The target was a YdhG-like domain-containing protein from an unclassified Bacteroides.

Target sequence: MNDDPKVIEYINAAQSHQKEIMLTIRKMIFELVPDVGEAIKWGTPVYSRIKNICYMAAFKKHVTFAFYNGQMLKDPDGILEGTGKMMKHIKFKKIEDVDQEQIKKWILEGFYV

Starting nanobody (VHH), numbered sequentially along the chain: QVQLVESGGGLVQAGGSLRLSCAASESTDDFYAMGWFRQAPGPEREFVATIGWYPGGTYYRNSVKGRFTISRDNAKNTVYLQMNNMKPEDTAVYYCAALLRPSAFSEEGFDYWGQGTQVTVSS

The two are predicted to dock like this:
């Protein structure tokens, strides 16, 4: 319903392990935020409610999952990266790097303003 | 510190072709994308094209689509802009730029910039 075929094209064009990572993240977002908006913005999949909340992006060797207001996320162990004031991200090189329990918590926090 | 060096600019007749090159001083493996902007007399650099790491990551300004082609040679850390069927309105200083993370396709969104190379299209 709120999905965008251009996001699927983006995901399918990536390397096989990156595709698996991105499909896993996408599944978690739609399960937790059923009314989420999905679109390609600035060359990357972006997820929104009222405003842009997070994106995922395939680089040469990893997938980045980033939150625009990531400074607000609970991260006592300092897992999130980023030198900017608000945006924080995490990088995944393989599917085993995706801690689904932690990622789901951040998805809920990011979308619940 | 990454340096971007453009080459291949010059004078060309309308309808002609030029190929620009942009060499990076270091590996570009960690960049999200590389691209080209141009500046005619005026206040802003305008987006021309970007290229990412896979086929779906290439984007063009509408006015150059079908005439310009961006490509890359990863072994040389080099991005190219093939400019065909050039028009006087393509006259500008062309800048290579690099994007560390997804951001607006604008001067403010890109992280590294070359010094520019002049392209002049005569009628």
């Amino acid at each position: 319903m709120n999905d965008d075929p251009k996001v699927i094209e983006y995901i399918n064009a990536a390397q096989s392990h990156q595709k698996e990572i991105m499909l896993t993240i996408r599944k978690m977002i739609f399960e937790l935020v059923p009314d989420v908006g999905e679109a390609i913005k600035w060359g990357t999949p972006v997820y929104s409610r009222i405003k842009n909340i997070c994106y995922m992006a395939a680089f040469k060797k990893h997938v980045t999952f980033a939150f625009y207001n990531g400074q607000m996320l609970k991260d006592p162990d300092g897992i999130l990266e980023g030198t900017g004031k608000m945006m924080k991200h995490i990088k995944f090189k393989k599917i085993e790097d995706v801690d689904q329990e932690q990622i789901k918590k951040w998805i809920l926090e990011g979308f619940y303003v | 510190q990454v340096q971007l060096v453009e080459s291949g600019g010059g004078l060309v007749q309308a309808g002609g072709s030029l190929r620009l090159s942009c060499a990076a001083s270091e590996s570009t493996d960690d960049f999200y994308a590389m691209g080209w902007f141009r500046q005619a007399p005026g206040p802003e650099r305008e987006f021309v094209a970007t290229i990412g790491w896979y086929p779906g990551g290439t984007y063009y300004r509408n006015s150059v689509k079908g005439r310009f082609t961006i490509s890359r040679d990863n072994a040389k850390n080099t991005v190219y802009l093939q400019m065909n069927n050039m028009k006087p309105e393509d006259t500008a200083v062309y800048y290579c730029a690099a994007l560390l993370r997804p951001s607006a396709f604008s001067e403010e969104g890109f992280d590294y910039w070359g010094q520019g190379t002049q392209v002049t299209v005569s009628s």

All structures and binding effects described here came from structure prediction, not from laboratory measurement.

The D29Q/W53D variant of the nanobody showed far poorer predicted binding than the starting design, which remained the running best. In CDR1, D29 had formed salt bridges with target K60 and K61, while W53 in CDR2 had rested against target F59 and K60. The variant could not be placed reliably on the target. Losing the charge pairing, the aromatic surface or both may have been responsible.

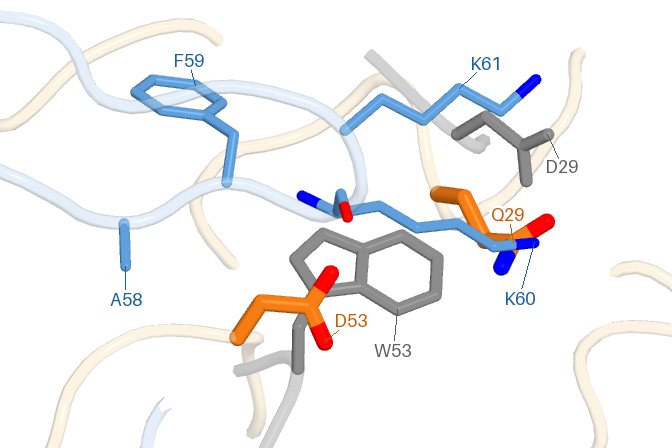
D29Q/W53D overlaid on the earlier pose, with old side chains in gray, new ones in orange and target A58, F59, K60 and K61 in blue. The close-ups each come from a single predicted structure, whose polar contacts are dashed; the text follows the consensus of the predictions, so the two can differ.

If tested, Y32L/G56A was expected to come out far behind the running best. Binder Y32 had hydrogen-bonded to target Y10 and the G43 backbone and lain against A57 and F59, whereas binder G56 had only grazed target A13. No dependable binding mode emerged. Leucine lacks both the hydroxyl and the flat ring of tyrosine, making Y32L the likelier cause.

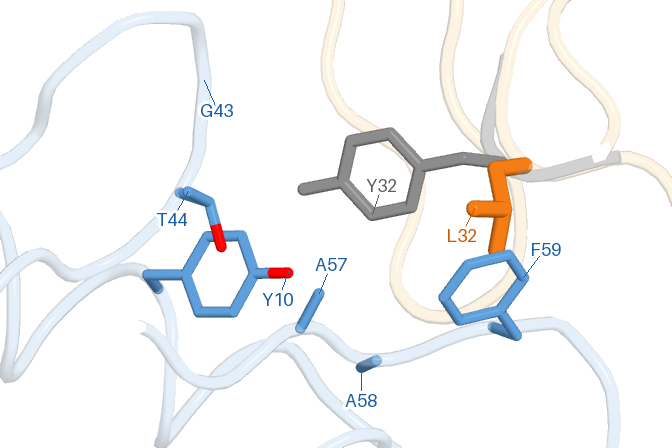
Y32L overlaid on the earlier pose, with target Y10, G43, A57 and F59.

S103G/A104D versus the running best gave a large predicted advantage to the running best. Both original CDR3 residues had only brushed target W42, so lost contacts hardly explained why the variant's position became uncertain. A charge beside the indole ring or a more flexible loop might have been unfavorable.

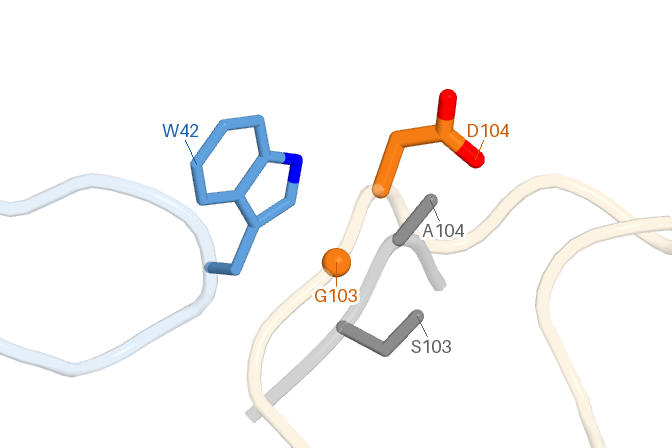
S103G/A104D beside target W42.

D29W/D30F/W53D was evaluated next and was predicted to bind far more weakly than the running best. Tryptophan could not reproduce the salt bridges from binder D29 to target K60 and K61, and aspartate again replaced the binder ring beside target F59. Binder D30 had made only marginal contact with that phenylalanine. Without a reliable complex, the contributions could not be separated.

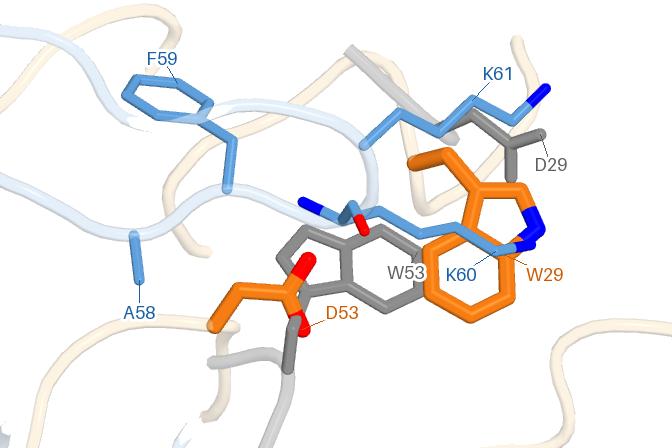
D29W/W53D overlaid on the earlier pose, with target F59, K60 and K61.

Against the target, the D29L/Y32G/A104S form was computed to perform far worse than the running best. It removed the carboxylate facing target K60 and K61 and the entire tyrosine side chain lying on target A57 and F59, and it added a hydroxyl near target W42. No settled orientation was found, plausibly because CDR1 had lost its main interacting groups.

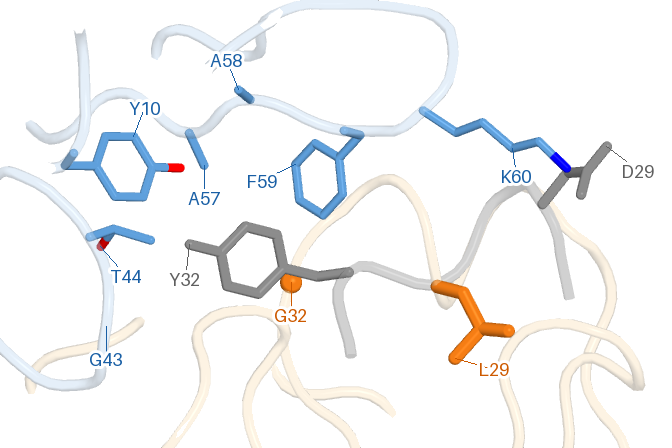
D29L/Y32G with target Y10, G43, A57, F59 and K60.

The Y32F/A104G variant showed much poorer modelled binding and had no trustworthy placement. Phenylalanine preserved the ring of binder Y32 but not the hydroxyl, suggesting that the hydrogen bonds to target Y10 and G43 mattered. However, glycine at binder position 104 could also have loosened the loop beside target W42.

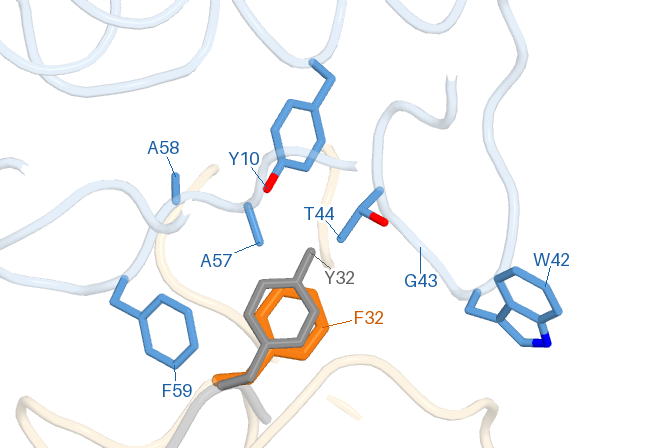
Y32F with target Y10, G43, T44, A57 and F59.

In a test, Y32I/A104V would be expected to fall far behind the running best. Branched isoleucine could supply neither the tyrosine's hydrogen bonds nor its flat face against target A57 and F59, and valine added bulk where alanine had skimmed target W42. Either change might have disturbed the fit, but the new contacts could not be established.

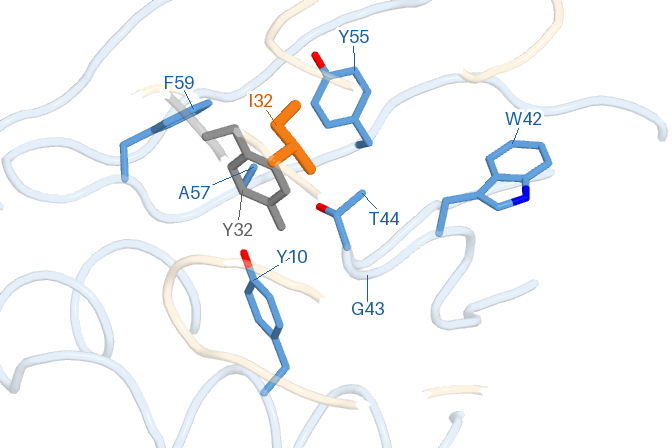
Y32I with target Y10, G43, A57 and F59.

For W53N/P102Y versus the running best, predicted binding heavily favored the running best. Binder P102 had nestled against target T44, Y55 and A57, where tyrosine may have been too large and would not have constrained the backbone as proline did. W53N also removed the ring next to target F59 and K60. The variant adopted no well-defined position.

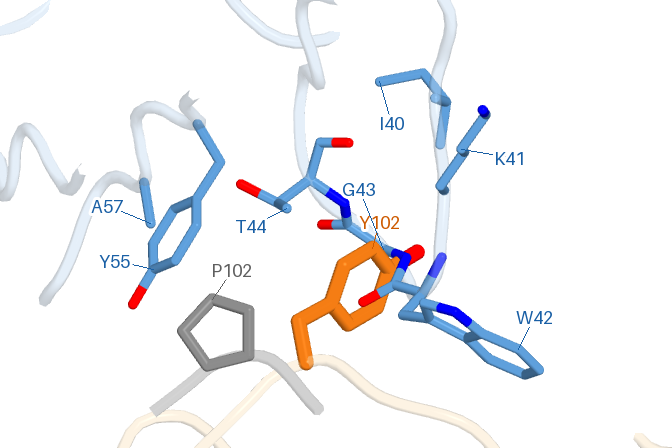
P102Y overlaid on the earlier pose, with target W42, T44, Y55 and A57.

On evaluation, F31V/F105Y was predicted to bind more strongly than the running best, and both changes were carried forward. Binder V31 grazed target F59 just as phenylalanine had, and Y105 touched target W42 more lightly than F105 had, so local contacts did not explain the gain. Elsewhere, binder D30 gained a salt bridge to target K91, binder P55 settled against target A13, and binder D29 shifted its packing from target K60 to K61. Binder Y32 lost its hydrogen bond to target Y10, and binder Y54 left target A14. The benefit may have come from this broader adjustment.

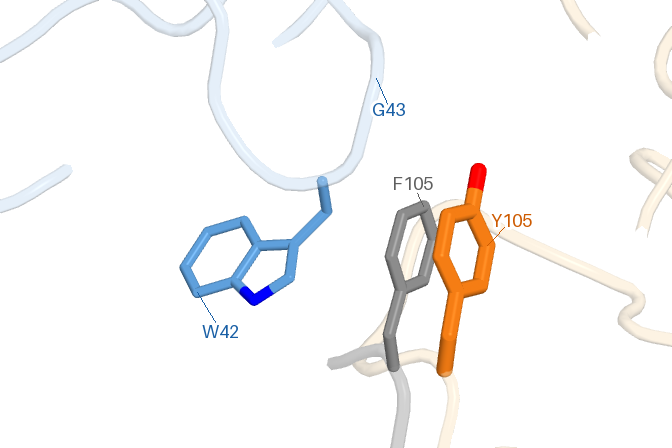
F105Y beside target W42 and G43.

The T28S/Y32F/R101F form performed far worse against the target than the new running best in the prediction, with no credible docking. Binder T28 had scarcely reached target K60. The more probable costs were the loss of the Y32 hydroxyl, which had bonded to the target G43 backbone, and the replacement of flexible, charged R101, which had lain against target M87, by a rigid ring.

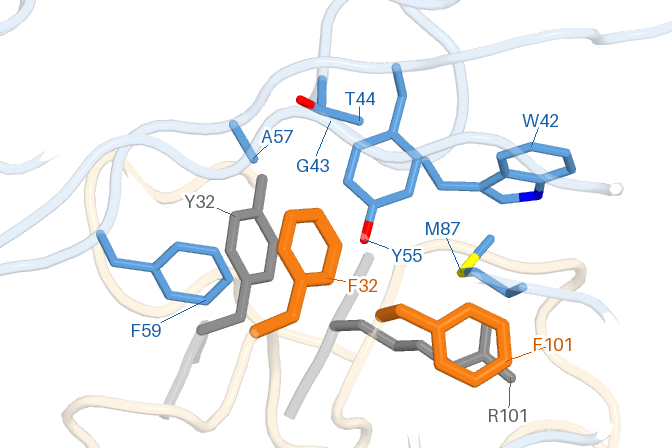
Y32F/R101F with target G43, Y55, A57, F59 and M87.

The Y54S/P102L variant showed far poorer computed binding, and its placement was unresolved. In the running best, binder Y54 had contacted target Y10 and A13 and hydrogen-bonded to the G43 backbone, a span that serine was probably too short to cover. Leucine kept binder position 102 nonpolar but gave up the compact ring that had fitted against target T44, Y55 and A57.

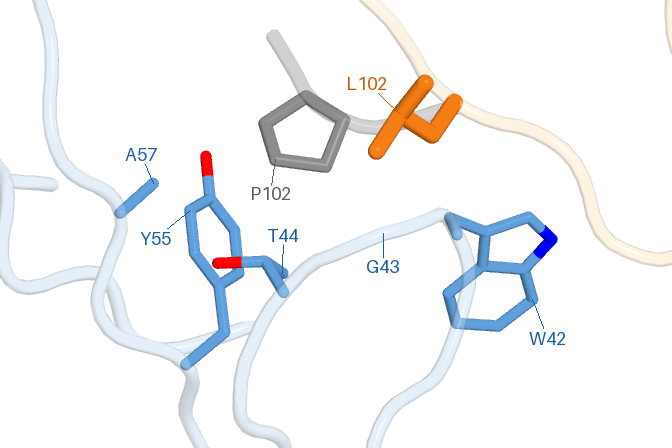
P102L overlaid on the earlier pose, with target T44, Y55 and A57.

If tested, Y32R/Y54N was expected to trail the running best by a wide margin. Both binder tyrosines had hydrogen-bonded to the target G43 backbone, and between them they had covered target Y10, A13, A57 and F59. Arginine and asparagine can form hydrogen bonds but presumably suited this largely nonpolar surface less well. No reliable arrangement was obtained.

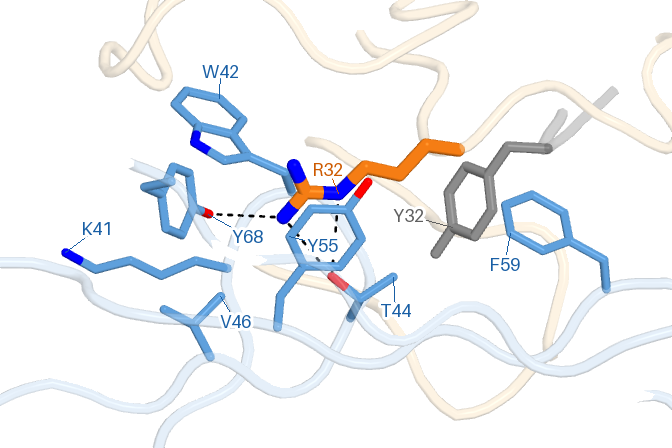
Y32R with target W42, T44, Y55 and F59.

Comparing Y32I/S103A with the running best gave the latter a large modelled advantage. Binder S103 had been peripheral to target W42, whereas Y32I again removed the ring on target A57 and F59 and the bond to G43. The complex was poorly defined, as in the earlier isoleucine design, which pointed toward the shared change without isolating it.

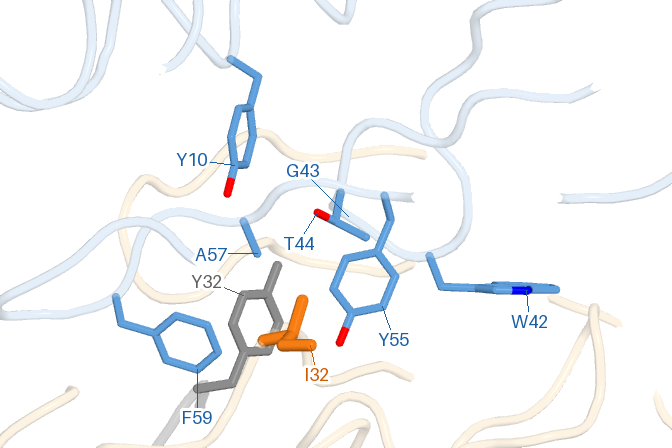
Y32I with target G43, T44, A57 and F59.

D30E/Y32F/Y54K was evaluated and was computed to bind much more weakly than the running best. Glutamate retained the charge that had paired binder D30 with target K91, although on a longer side chain. The other changes removed the hydroxyls directed at target G43 and introduced a positive charge that target K60 and K61 might have repelled. The geometry was too uncertain to distinguish these effects.

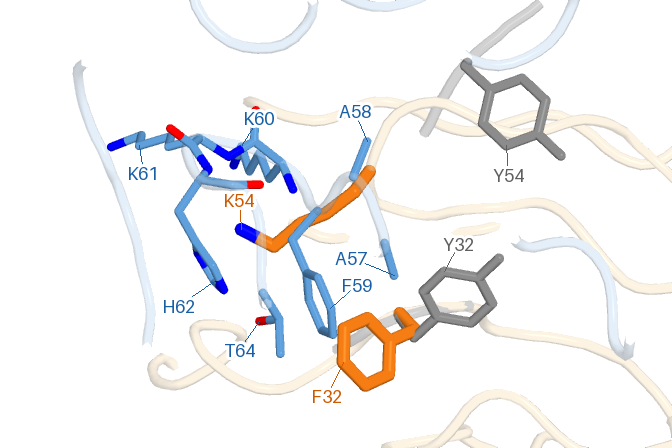
Y32F/Y54K overlaid on the earlier pose, with target A57, F59, K60 and K61.

Against the target, the W53F/R101K form was predicted to perform far worse than the running best and could not be positioned with confidence. Both changes preserved chemical class, but each offered less surface, to target F59 and K60 at binder position 53 and to target M87 at position 101. Aromaticity or charge alone was apparently insufficient at one or both sites.

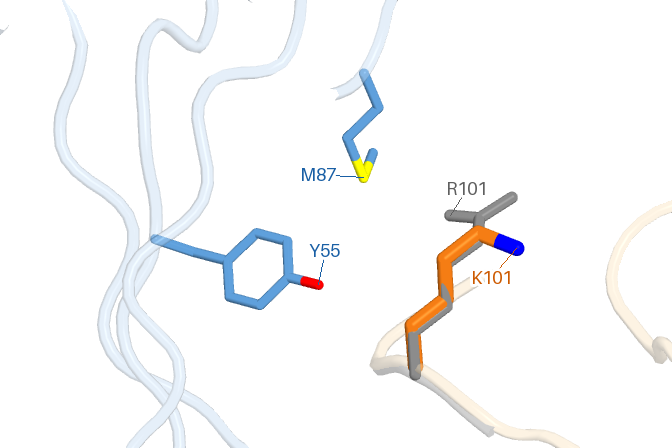
R101K beside target Y55 and M87.

The P55V/A104P variant showed better predicted binding and became the running best. Binder P55 had rested on target A13, whereas V55 engaged a nonpolar patch formed by target Y10, A13, A14 and A58. Binder P104 lay against target W42, which alanine had only brushed, and may also have stiffened CDR3. Binder Y32 gained hydrogen bonds to target Y10 and T44, and binder D29 moved its packing back from target K61 to K60. Binder D30 lost its salt bridge to target K91, and binder W53 its packing against target F59. Closer nonpolar fit plausibly outweighed these losses, although neither change could be credited alone.

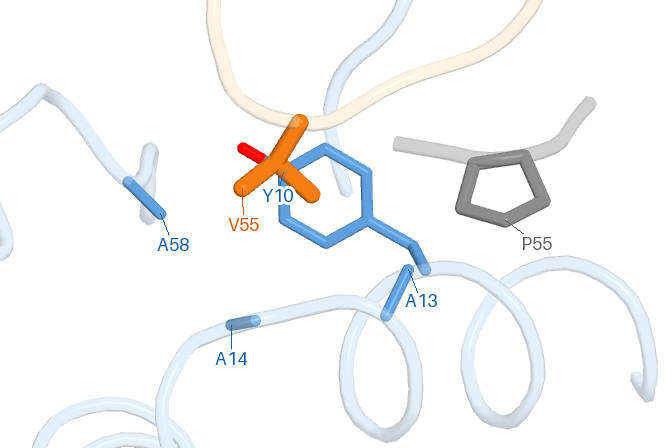
P55V with target Y10, A13, A14 and A58, the old binder overlaid on the new pose.

If tested, S103G/S106T was expected to come out about level with the running best, and it was not retained. Binder position 103 stayed at the fringe of target W42, and position 106 made no persistent contact with either side chain. This tolerance of glycine suggested that A104D had been the damaging part of S103G/A104D, although the surrounding sequence had since changed.

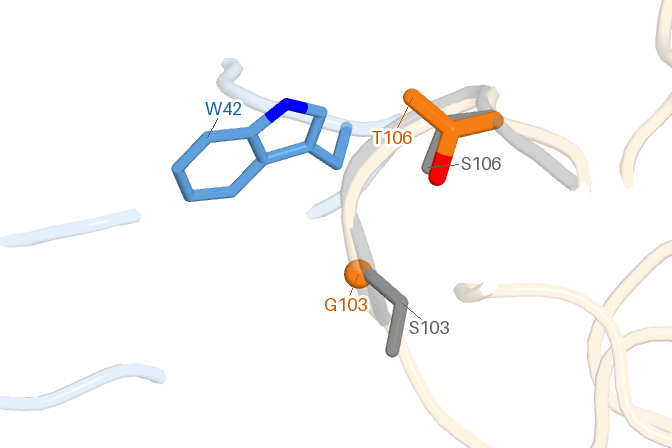
S103G/S106T with target W42.

Y32N/Y54M/R101Y versus the running best left a large predicted advantage with the running best. Binder N32 still reached target F59 but lost the tyrosine's hydrogen bonds to target Y10, T44 and G43, along with its other packing. Binder Y54 had by then moved onto target F59 and K60, and methionine kept those contacts. Binder R101 had grazed target Y55 and M87, and its replacement grazed only Y55. Elsewhere, binder P102 lost target A57, binder D29 shifted toward target K61, and binder Y105 gained a hydrogen bond to the target W42 backbone. The losses at position 32 offered the most direct explanation.

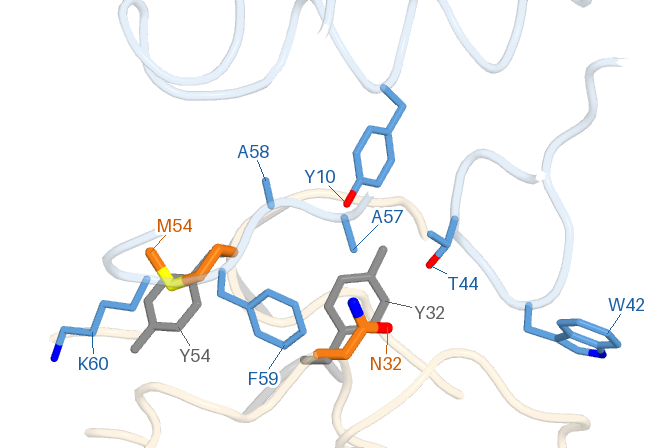
Y32N/Y54M with target Y10, T44, A57, F59 and K60.

L99K/S103G/Y105F was evaluated and was predicted to bind more strongly than the running best, which it replaced. Binder position 99 had no lasting target contact before or after, and position 103 remained marginal to target W42. The restored F105 kept a ring against target W42 while giving up the hydrogen bond that Y105 had made to the target G43 backbone. These contacts did not account for the improvement.

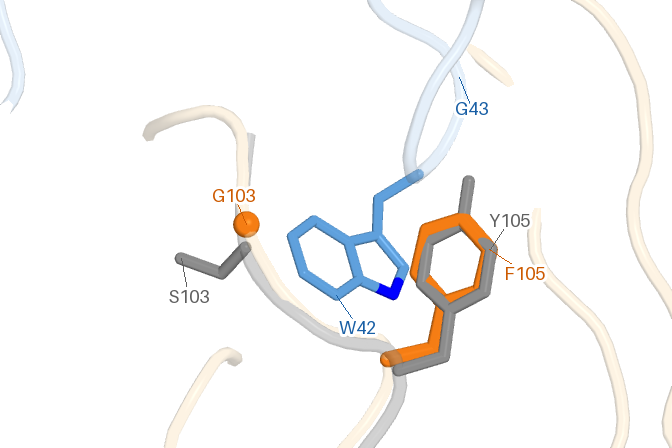
S103G/Y105F beside target W42 and G43.

The best design overall carried F31V/P55V/L99K/S103G/A104P, with position 105 returned to phenylalanine. Its predicted binding was far better than that of the starting design, and its interface was modelled with confidence.

Final sequence: QVQLVESGGGLVQAGGSLRLSCAASESTDDVYAMGWFRQAPGPEREFVATIGWYVGGTYYRNSVKGRFTISRDNAKNTVYLQMNNMKPEDTAVYYCAAKLRPGPFSEEGFDYWGQGTQVTVSS

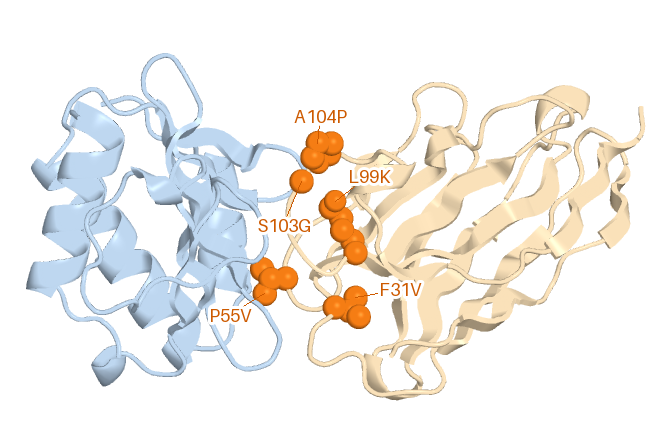
The final complex, with the target in pale blue, the binder in pale orange and side chains that differ from the start as orange spheres.

Taken together, the predictions favored a tyrosine at binder position 32, with its ring on target A57 and F59 and hydrogen bonds to Y10, T44 and the G43 backbone, and an acidic residue at position 29 to pair with target K60 and K61. In CDR2 they favored a small, branched nonpolar residue, V55, on the target patch of Y10, A13, A14 and A58. It was accompanied by binder Y54 against target F59 and K60 and by binder Y59, which was never varied, against target G43. In CDR3 they favored compact P102 against target T44, Y55 and A57, with the rings of binder P104 and F105 covering target W42.

Every design that replaced binder D29, Y32, W53, Y54, R101 or P102 was predicted to bind far more weakly, even when the replacement was conservative. Because changes always came in combination, none of these residues was shown to be individually essential, and the evidence was strongest for Y32. The predictions argued against removing its ring or hydroxyl, neutralizing position 29, enlarging position 102 or placing an acidic side chain beside target W42.